Engineer: The target is glutathione S-transferase TAU 25 from Malvaceae: MEVWNHKSPLLPSDPYQRSQALFWGDYLDKKMYSCGKRIWVGKEDQEEAKEELMQILKTMEGELGDKLYFGGDSIGYVDVALVPFTSWFYTYETCGNFSIEADCPKLIAWAKRCKESESVSKALPDPLEIYGYLLQLKKRLGLN

The starting nanobody, numbered sequentially along its chain, is: EVQLVESGGGLVQAGGSLRLSCVASGINLRLFAMAWYRQPPGNERDWVATIFGLRIRYADSVKGRFTVSRDNAKNTLYLQMNSLEPEDTATYYCWDAVLEIWGQGTLVTVSS

Predicted structure:
Amino acid sequence: MEVWNHKSPLLPSDPYQRSQALFWGDYLDKKMYSCGKRIWVGKEDQEEAKEELMQILKTMEGELGDKLYFGGDSIGYVDVALVPFTSWFYTYETCGNFSIEADCPKLIAWAKRCKESESVSKALPDPLEIYGYLLQLKKRLGLN
Amino acid sequence: EVQLVESGGGLVQAGGSLRLSCVASGINLRLFAMAWYRQPPGNERDWVATIFGLRIRYADSVKGRFTVSRDNAKNTLYLQMNSLEPEDTATYYCWDAVLEIWGQGTLVTVSS
């Protein structure tokens, strides 16, 4: 029984920075799940989904800029919203036959920095566990 | 096959509490984003809460009153609902992001 719970404030107190963090969290929530599924299922719309994913990730890499974290010097709201998707990157790359690191190297470096935190790494599944489970799931569901 | 089965709904007075369960089979819920939604009678389905990795998000209407948790050993997602009001009356569903499937729902009725 493991529940990761955020008790400290992750949102900035500055109203502009706070609204920007909320915007990016909502952006990720609305866009990431659907394109991810279309990539790992691997049907006719996979190439469109890969383009959508890369557009999202390049946008987020631009928002990261030169910062260590989206929260600045420490993990913040947007970091917590994006980092769980990084456990799926191996699955997306493998099922879609493309490289995220080639186009978004700062974002890959950011993901590694986040995972140096024990609280982050303990909360995220192993990417190979996800991939292996999805291969079994695709077989059970007849999705190839 | 993959199934999500909600339970724990029922009739409760305003101010009361209920704990809903969503038991998943055929999918390991620890690996995926899961959510709770609710559909009030005669209305559209409204988002309640999402759990993914480090993050649990709540709709403003339930924040502070509802708590999501999960038990990985039982492959079960929970919704603890406190300080219930008549406006919380709805069929509650769990949802998974991987297959985008819904459970059958469990009815919660809050009387005044």
């Amino acid at each position: 029984m493991e529940v990761w719970n955020h008790k400290s404030p992750l949102l900035p107190s500055d109203p502009y920075q706070r609204s920007q963090a909320l915007f990016w969290g909502d952006y990720l929530d609305k866009k990431m799940y659907s394109c991810g599924k279309r990539i790992w299922v691997g049907k006719e719309d996979q190439e469109e989904a890969k383009e959508e994913l890369m557009q999202i990730l390049k946008t987020m890499e631009g928002e990261l800029g030169d910062k260590l974290y989206f929260g600045g010097d420490s993990i913040g709201y947007v970091d917590v919203a994006l980092v769980p998707f990084t456990s799926w990157f191996y699955t997306y790359e493998t099922c879609g036959n493309f490289s995220i690191e080639a186009d978004c190297p700062k974002l890959i470096a950011w993901a590694k920095r986040c995972k140096e935190s024990e609280s982050v790494s303990k909360a995220l599944p192993d990417p190979l566990e996800i991939y292996g489970y999805l291969l079994q799931l695709k077989k059970r569901l007849g999705l190839n | 096959e993959v199934q999500l089965v909600e339970s724990g709904g029922g009739l409760v007075q305003a101010g009361g509490s209920l704990r809903l369960s969503c038991v998943a089979s055929g999918i390991n819920l620890r690996l995926f984003a899961m959510a709770w939604y609710r559909q009030p009678p005669g209305n559209e389905r409204d988002w309640v809460a999402t759990i993914f990795g480090l993050r649990i998000r709540y709709a403003d209407s339930v924040k502070g009153r509802f708590t999501v948790s999960r038990d990985n050993a039982k492959n079960t997602l929970y919704l603890q609902m406190n300080s219930l009001e008549p406006e919380d009356t709805a069929t509650y569903y769990c949802w998974d992001a991987v297959l985008e499937i819904w459970g059958q729902g469990t009815l919660v009725t809050v009387s005044s």

Analyst: Every structure and binding outcome here is a computer prediction, not a measurement.

Engineer: Leu31Asn+Gly53Ile in the binder: good idea or bad idea?

Analyst: Good idea; predicted affinity rises, and this becomes the baseline. In CDR2, Gly53 only grazes the target, whereas isoleucine rests against its Pro84 and Ala123. In CDR1, Asn31 gives up leucine's packing with the target's Pro125, Glu129, Ile130 and Tyr133. The new hydrophobic contact may outweigh that loss, though the edits aren't separated.

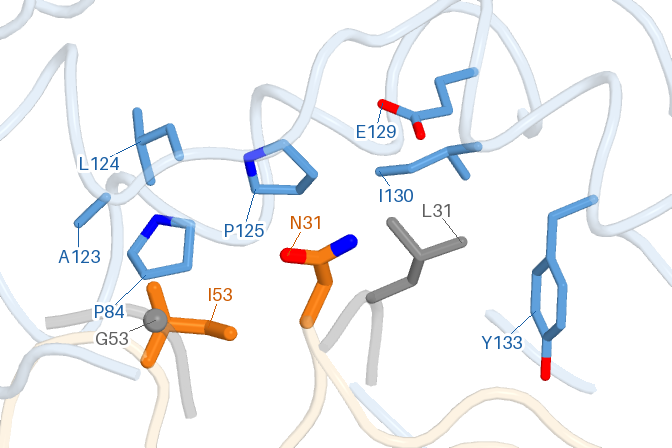
Leu31Asn+Gly53Ile near Pro84, Ala123 and Tyr133, with old side chains gray, new ones orange and target residues blue. In every panel, a dashed line is a polar contact in that particular model; the description keeps to bonds found in a majority of the models.

Engineer: Is Asn31Ser+Val98Thr worth synthesizing for tighter binding?

Analyst: Probably not; predicted binding looks unchanged, so the baseline stays. Serine loses asparagine's faint touch on the target's Pro125. In CDR3, threonine, shaped much like valine, keeps the contact with the target's Trp88.

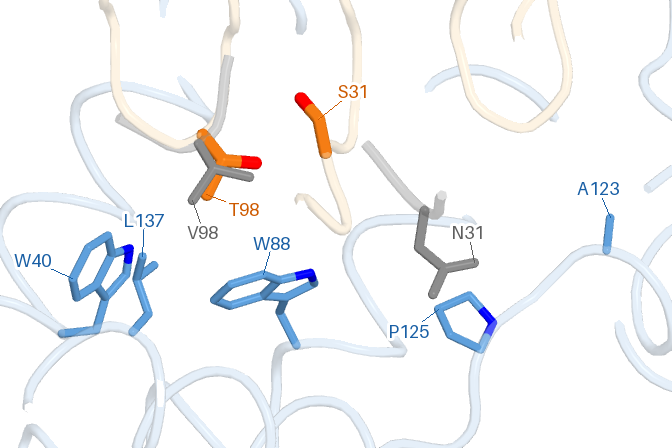
Asn31Ser+Val98Thr with the target's Trp40, Trp88 and Pro125.

Engineer: Weaker or stronger with Phe32Val+Leu54Tyr?

Analyst: Much weaker in the prediction, so neither is kept. CDR1 position 32 trades the target's Trp88 for Tyr133. In CDR2, Tyr54 reaches further across the hydrophobic patch and hydrogen-bonds to the target's Val80 backbone, but Leu54's backbone bond with Trp4 disappears. The pose shifts, perhaps to accommodate the larger ring.

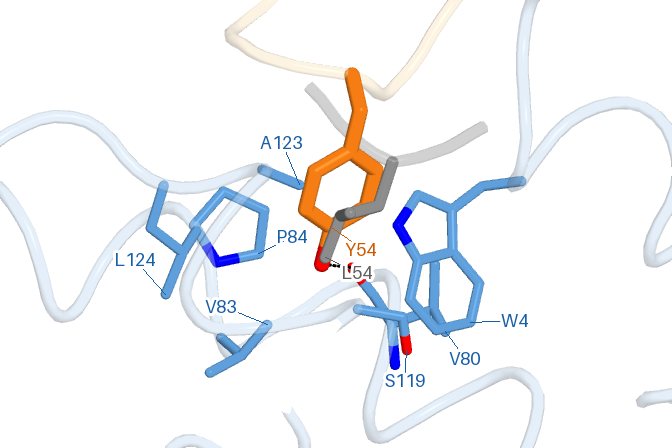
Leu54Tyr among the target's Trp4, Val80, Pro84 and Ala123.

Engineer: Is Arg55Lys+Val98Ile an upgrade or a downgrade?

Analyst: A large predicted downgrade, and we leave it behind. In the baseline, CDR2's Arg55 forms a salt bridge with the target's Asp29 and lies against Tyr77, Val80 and Ala81, while Val98 meets Trp88. The variant has no reliable placement on the target, so contacts can't show which edit is responsible.

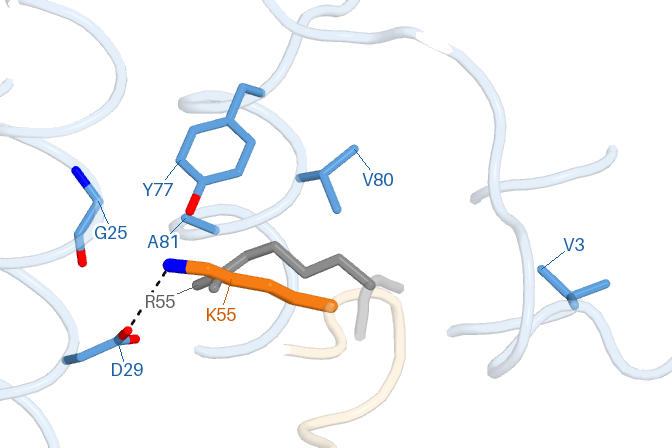
Arg55Lys near the target's Asp29, Tyr77, Val80 and Ala81.

Engineer: Does Gly26Lys help or hurt?

Analyst: It hurts predicted binding badly, so glycine stays. This CDR1 residue goes from brushing the target's Leu137 and Arg140 to brushing Tyr133, and the binder's Val2 leaves the target's Leu141. The loop may need glycine's backbone freedom, or Arg140 may repel lysine; such light contacts don't settle it.

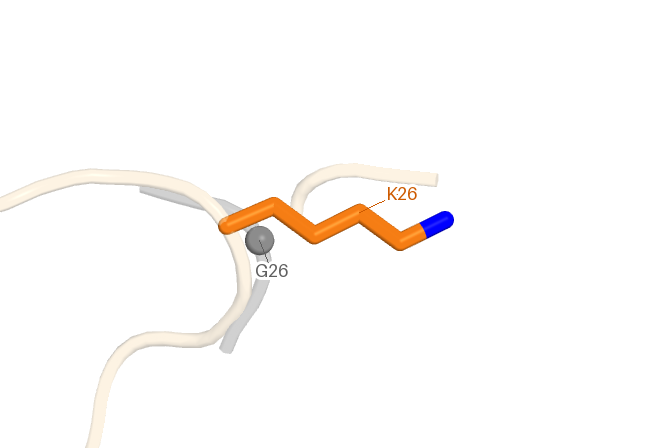
Gly26Lys, with the old binder overlaid on the new pose and no target residue near enough to draw.

Engineer: How does Asn31Phe+Glu100Asp affect recognition of the target?

Analyst: Predicted recognition improves, and both join the baseline. Where asparagine hardly reached the target, Phe31 nestles against its Pro125, Glu129, Ile130 and Tyr133, and its backbone hydrogen-bonds to Trp88. The shorter Asp100 in CDR3 loses glutamate's salt bridge with the target's Lys37. I infer that covering this largely nonpolar patch more than compensates.

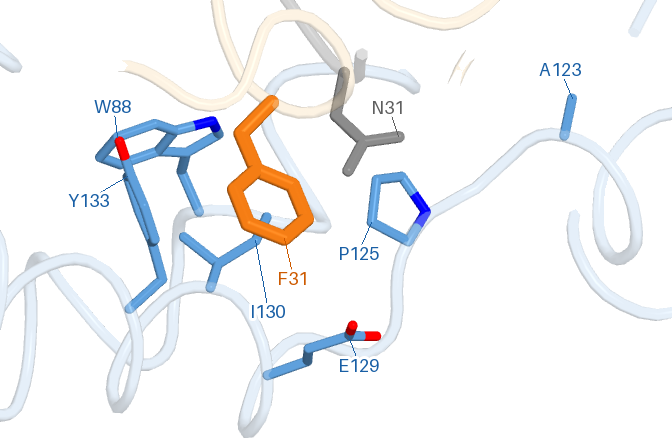
Asn31Phe beside the target's Trp88, Pro125, Ile130 and Tyr133.

Engineer: Arg55Lys+Ile56Glu: good idea or bad?

Analyst: Bad idea; predicted binding drops, and the baseline stands. Lysine keeps the salt bridge to the target's Asp29 but loses arginine's hydrogen bond to Tyr77. Next door in CDR2, position 56 just skims the target's Val3 either way. Both Lys55 variants fare worse, suggesting that arginine's branched tip matters beyond its charge, although each carries another edit.

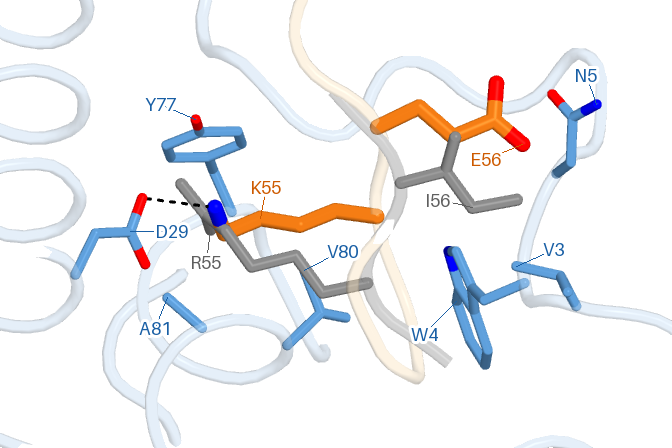
Arg55Lys+Ile56Glu with the target's Val3, Asp29 and Tyr77.

Engineer: Would Phe52Asn+Leu54Lys be worth making?

Analyst: Probably not; modelled binding is about level, so it isn't adopted. In CDR2, Asn52 loses phenylalanine's contact with the target's Phe85 but adds a hydrogen bond to Tyr33. Lys54 keeps the target's Trp4 and Ala123 while letting go of Val83 and Pro84. The polar bond may offset some lost packing.

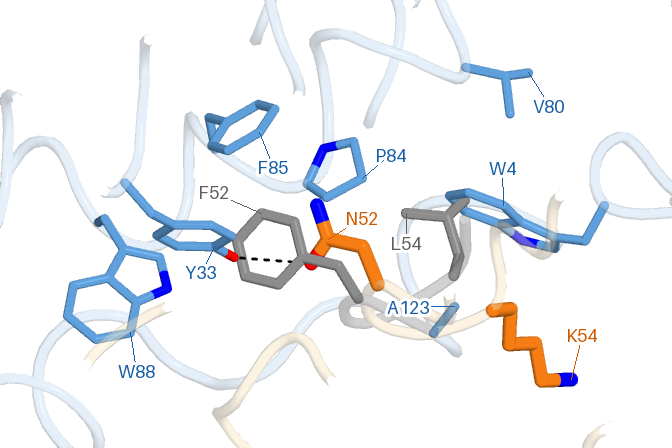
Phe52Asn+Leu54Lys near the target's Trp4, Tyr33, Pro84 and Phe85.

Engineer: Is the binder weaker or stronger with Phe52Tyr+Ile53Leu?

Analyst: Far weaker, the prediction says, so we drop it. Tyr52 keeps phenylalanine's contacts and hydrogen-bonds to the target's Trp88, while the binder's Phe31 loses its bond to that residue. Leu53 retains the target's Pro84 and Pro125 but not Leu124. The added hydroxyl may crowd the site, or leucine's branching may fit poorly.

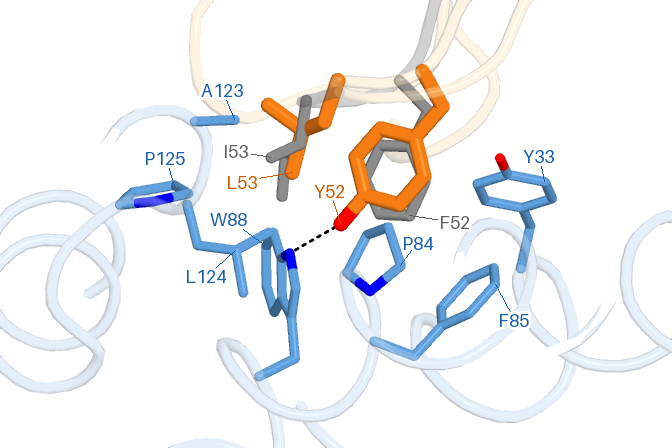
Phe52Tyr+Ile53Leu with the target's Tyr33, Pro84, Trp88 and Leu124.

Engineer: Upgrade or downgrade: Arg30Leu+Leu99Asp?

Analyst: A predicted downgrade, so the baseline holds. CDR1 position 30 swaps a salt bridge with the target's Glu129 for contact with Pro125. CDR3 position 99 swaps contact with the target's Leu141 for a salt bridge with Arg140. That new bridge may not repay putting a charge beside hydrophobic surface, but either edit could contribute.

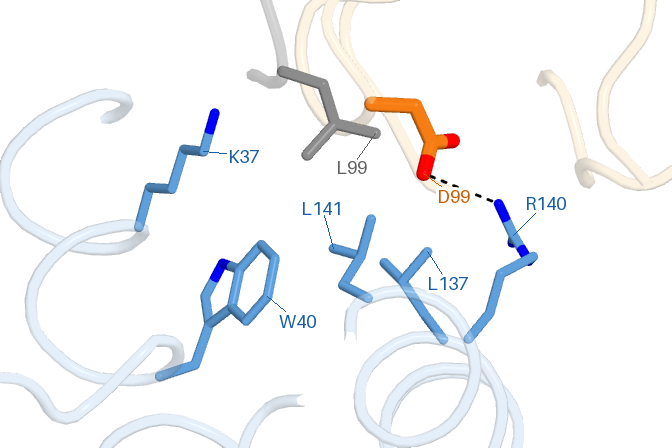
Leu99Asp near the target's Leu137, Arg140 and Leu141.

Engineer: Does Phe32Met+Ile51Trp help or hurt?

Analyst: Neither, as modelled, and we don't keep it. Methionine meets the target's Tyr133 in place of Trp88 and Leu137. In CDR2, Trp51 reaches the target's Val3, where isoleucine had no lasting contact. The binder's Phe52 also slips off the target's Pro84 and Phe85, so gains and losses may cancel.

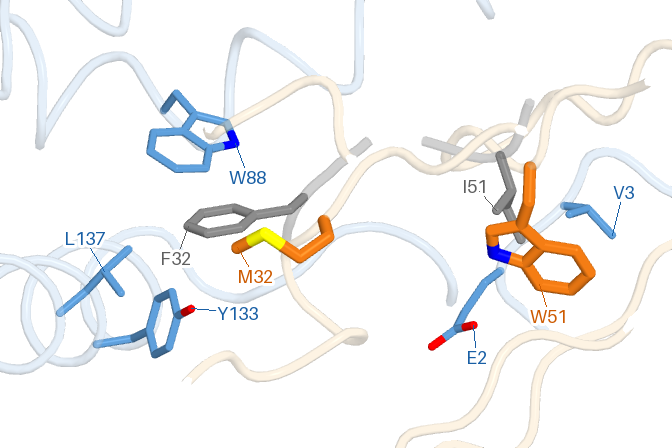
Phe32Met+Ile51Trp with the target's Val3, Trp88, Tyr133 and Leu137.

Engineer: What happens to recognition with Ala33Ile+Phe52Trp?

Analyst: Predicted recognition suffers greatly, and both are discarded. CDR1's Ile33 touches the target's Tyr33, as alanine did. Trp52 adds the target's Trp88 to phenylalanine's Tyr33, Pro84 and Phe85, and Phe31's backbone bond goes. Enlarging both residues against the same tyrosine may overfill the space. The bond alone can't explain it, since variants that held level lost it too.

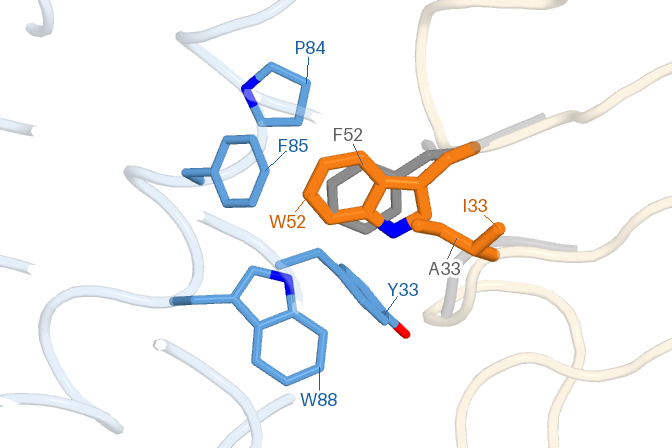
Ala33Ile+Phe52Trp against the target's Tyr33, Pro84, Phe85 and Trp88.

Engineer: Is Ala97Lys a good idea or a bad one?

Analyst: A good one; predicted affinity rises, and it enters the baseline. Alanine at this CDR3 position has no consistent contact, while lysine lies against the target's Tyr33. The binder's Leu54 also picks up the target's Val120. No new salt bridge appears, so the benefit plausibly comes from lysine's long chain meeting the aromatic ring.

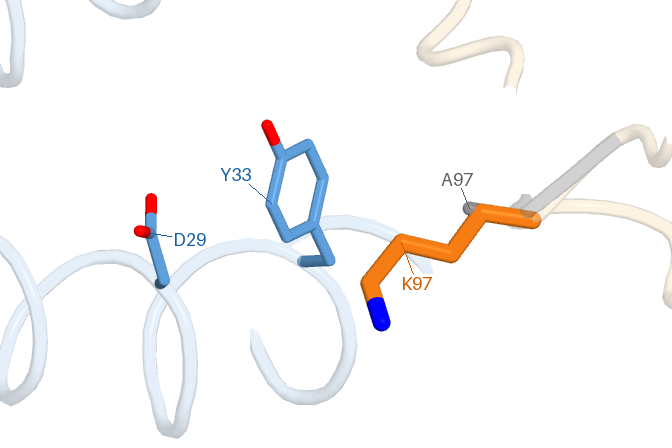
Ala97Lys with the target's Asp29 and Tyr33.

Engineer: For tighter binding, is Ile27Trp+Arg30Tyr worth synthesizing?

Analyst: Probably not; expected binding is much the same, so the baseline remains. CDR1's Ile27 scarcely meets the target's Tyr133, whereas tryptophan contacts it and Leu137, adding a backbone hydrogen bond to the tyrosine. Tyr30 exchanges the salt bridge with the target's Glu129 for contact with Pro125 and a bond to Ala123's backbone. It looks like an even trade.

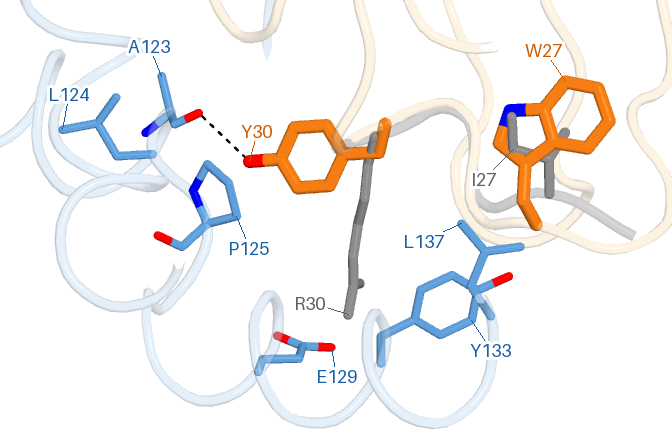
Ile27Trp+Arg30Tyr near the target's Ala123, Glu129, Tyr133 and Leu137.

Engineer: Weaker or stronger with Phe32Ile+Ile56Leu?

Analyst: Stronger in the prediction, making this the baseline. Ile32 keeps the target's Tyr133 but gives up Trp88 and Leu137, and position 56 has no stable contact before or after. The binder's Val98 gains the target's Tyr33 and loses Trp40, while Leu99 moves from Leu141 to Leu137. CDR3 may be settling better, but the contacts don't clearly explain the gain.

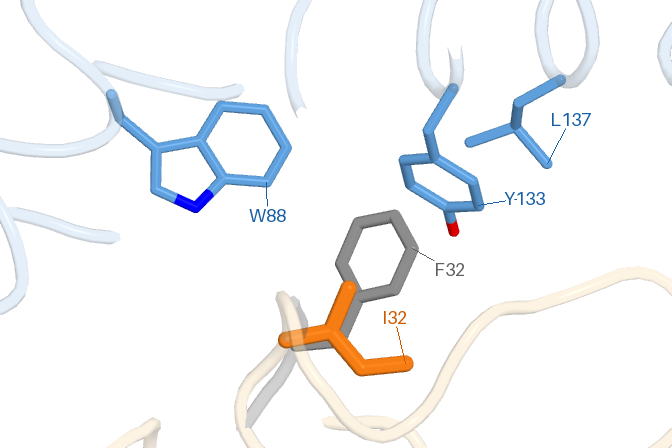
Phe32Ile beside the target's Trp88, Tyr133 and Leu137.

Engineer: Is Asn28Leu an upgrade or a downgrade?

Analyst: Neither; it's a predicted sideways move, and asparagine stays. Both side chains at this CDR1 position lean on the target's Tyr133, so a more hydrophobic one seems to add little.

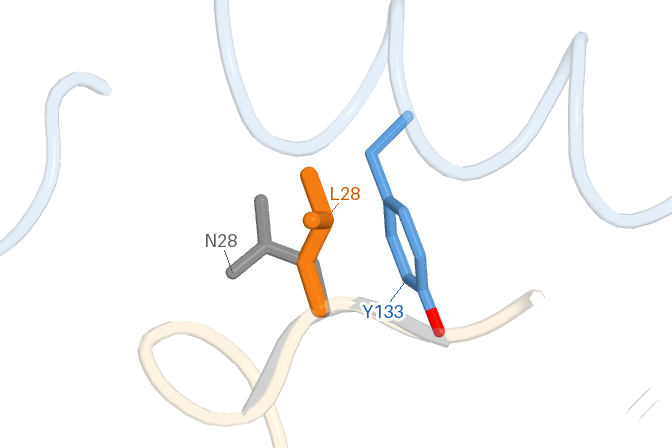
Asn28Leu against the target's Tyr133.

Engineer: Which design comes out best overall?

Analyst: The one carrying Leu31Phe+Phe32Ile+Gly53Ile+Ile56Leu+Ala97Lys+Glu100Asp relative to the start. It has a confidently modelled interface and far better predicted binding: EVQLVESGGGLVQAGGSLRLSCVASGINLRFIAMAWYRQPPGNERDWVATIFILRLRYADSVKGRFTVSRDNAKNTLYLQMNSLEPEDTATYYCWDKVLDIWGQGTLVTVSS

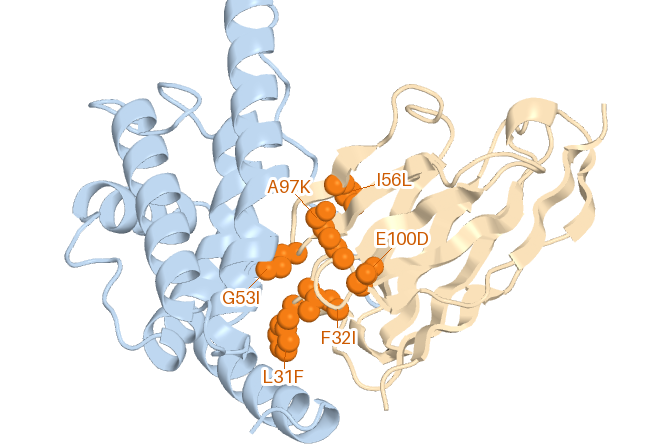
The whole final complex, target pale blue and binder pale orange, with side chains that differ from the start as orange spheres.

Engineer: So what does this target want from a binder?

Analyst: The predictions favor a well-fitted hydrophobic center. The binder's Phe31 covers the target's Pro125, Ile130 and Tyr133, with Ile32 alongside. Its Phe52, Ile53 and Leu54 surround the target's Pro84, though a variant with Asn52 and Lys54 holds level. Around that center, they favor Arg55 and Arg57 pairing with the target's Asp29, Lys97 against its Tyr33, and nonpolar Leu99 by its Trp40 and Leu137. Arg30's bridge to the target's Glu129 may be replaceable, and Glu100's to Lys37 appears dispensable. Lys97 is the only gain isolated by a single edit.

The predictions argue most directly against lysine in place of the binder's Gly26. From paired edits, and so less certainly, they disfavor larger aromatics at 52 or 54, extra bulk at 33, lysine at 55 and aspartate at 99. Here, fit appears to matter more than simply adding contacts.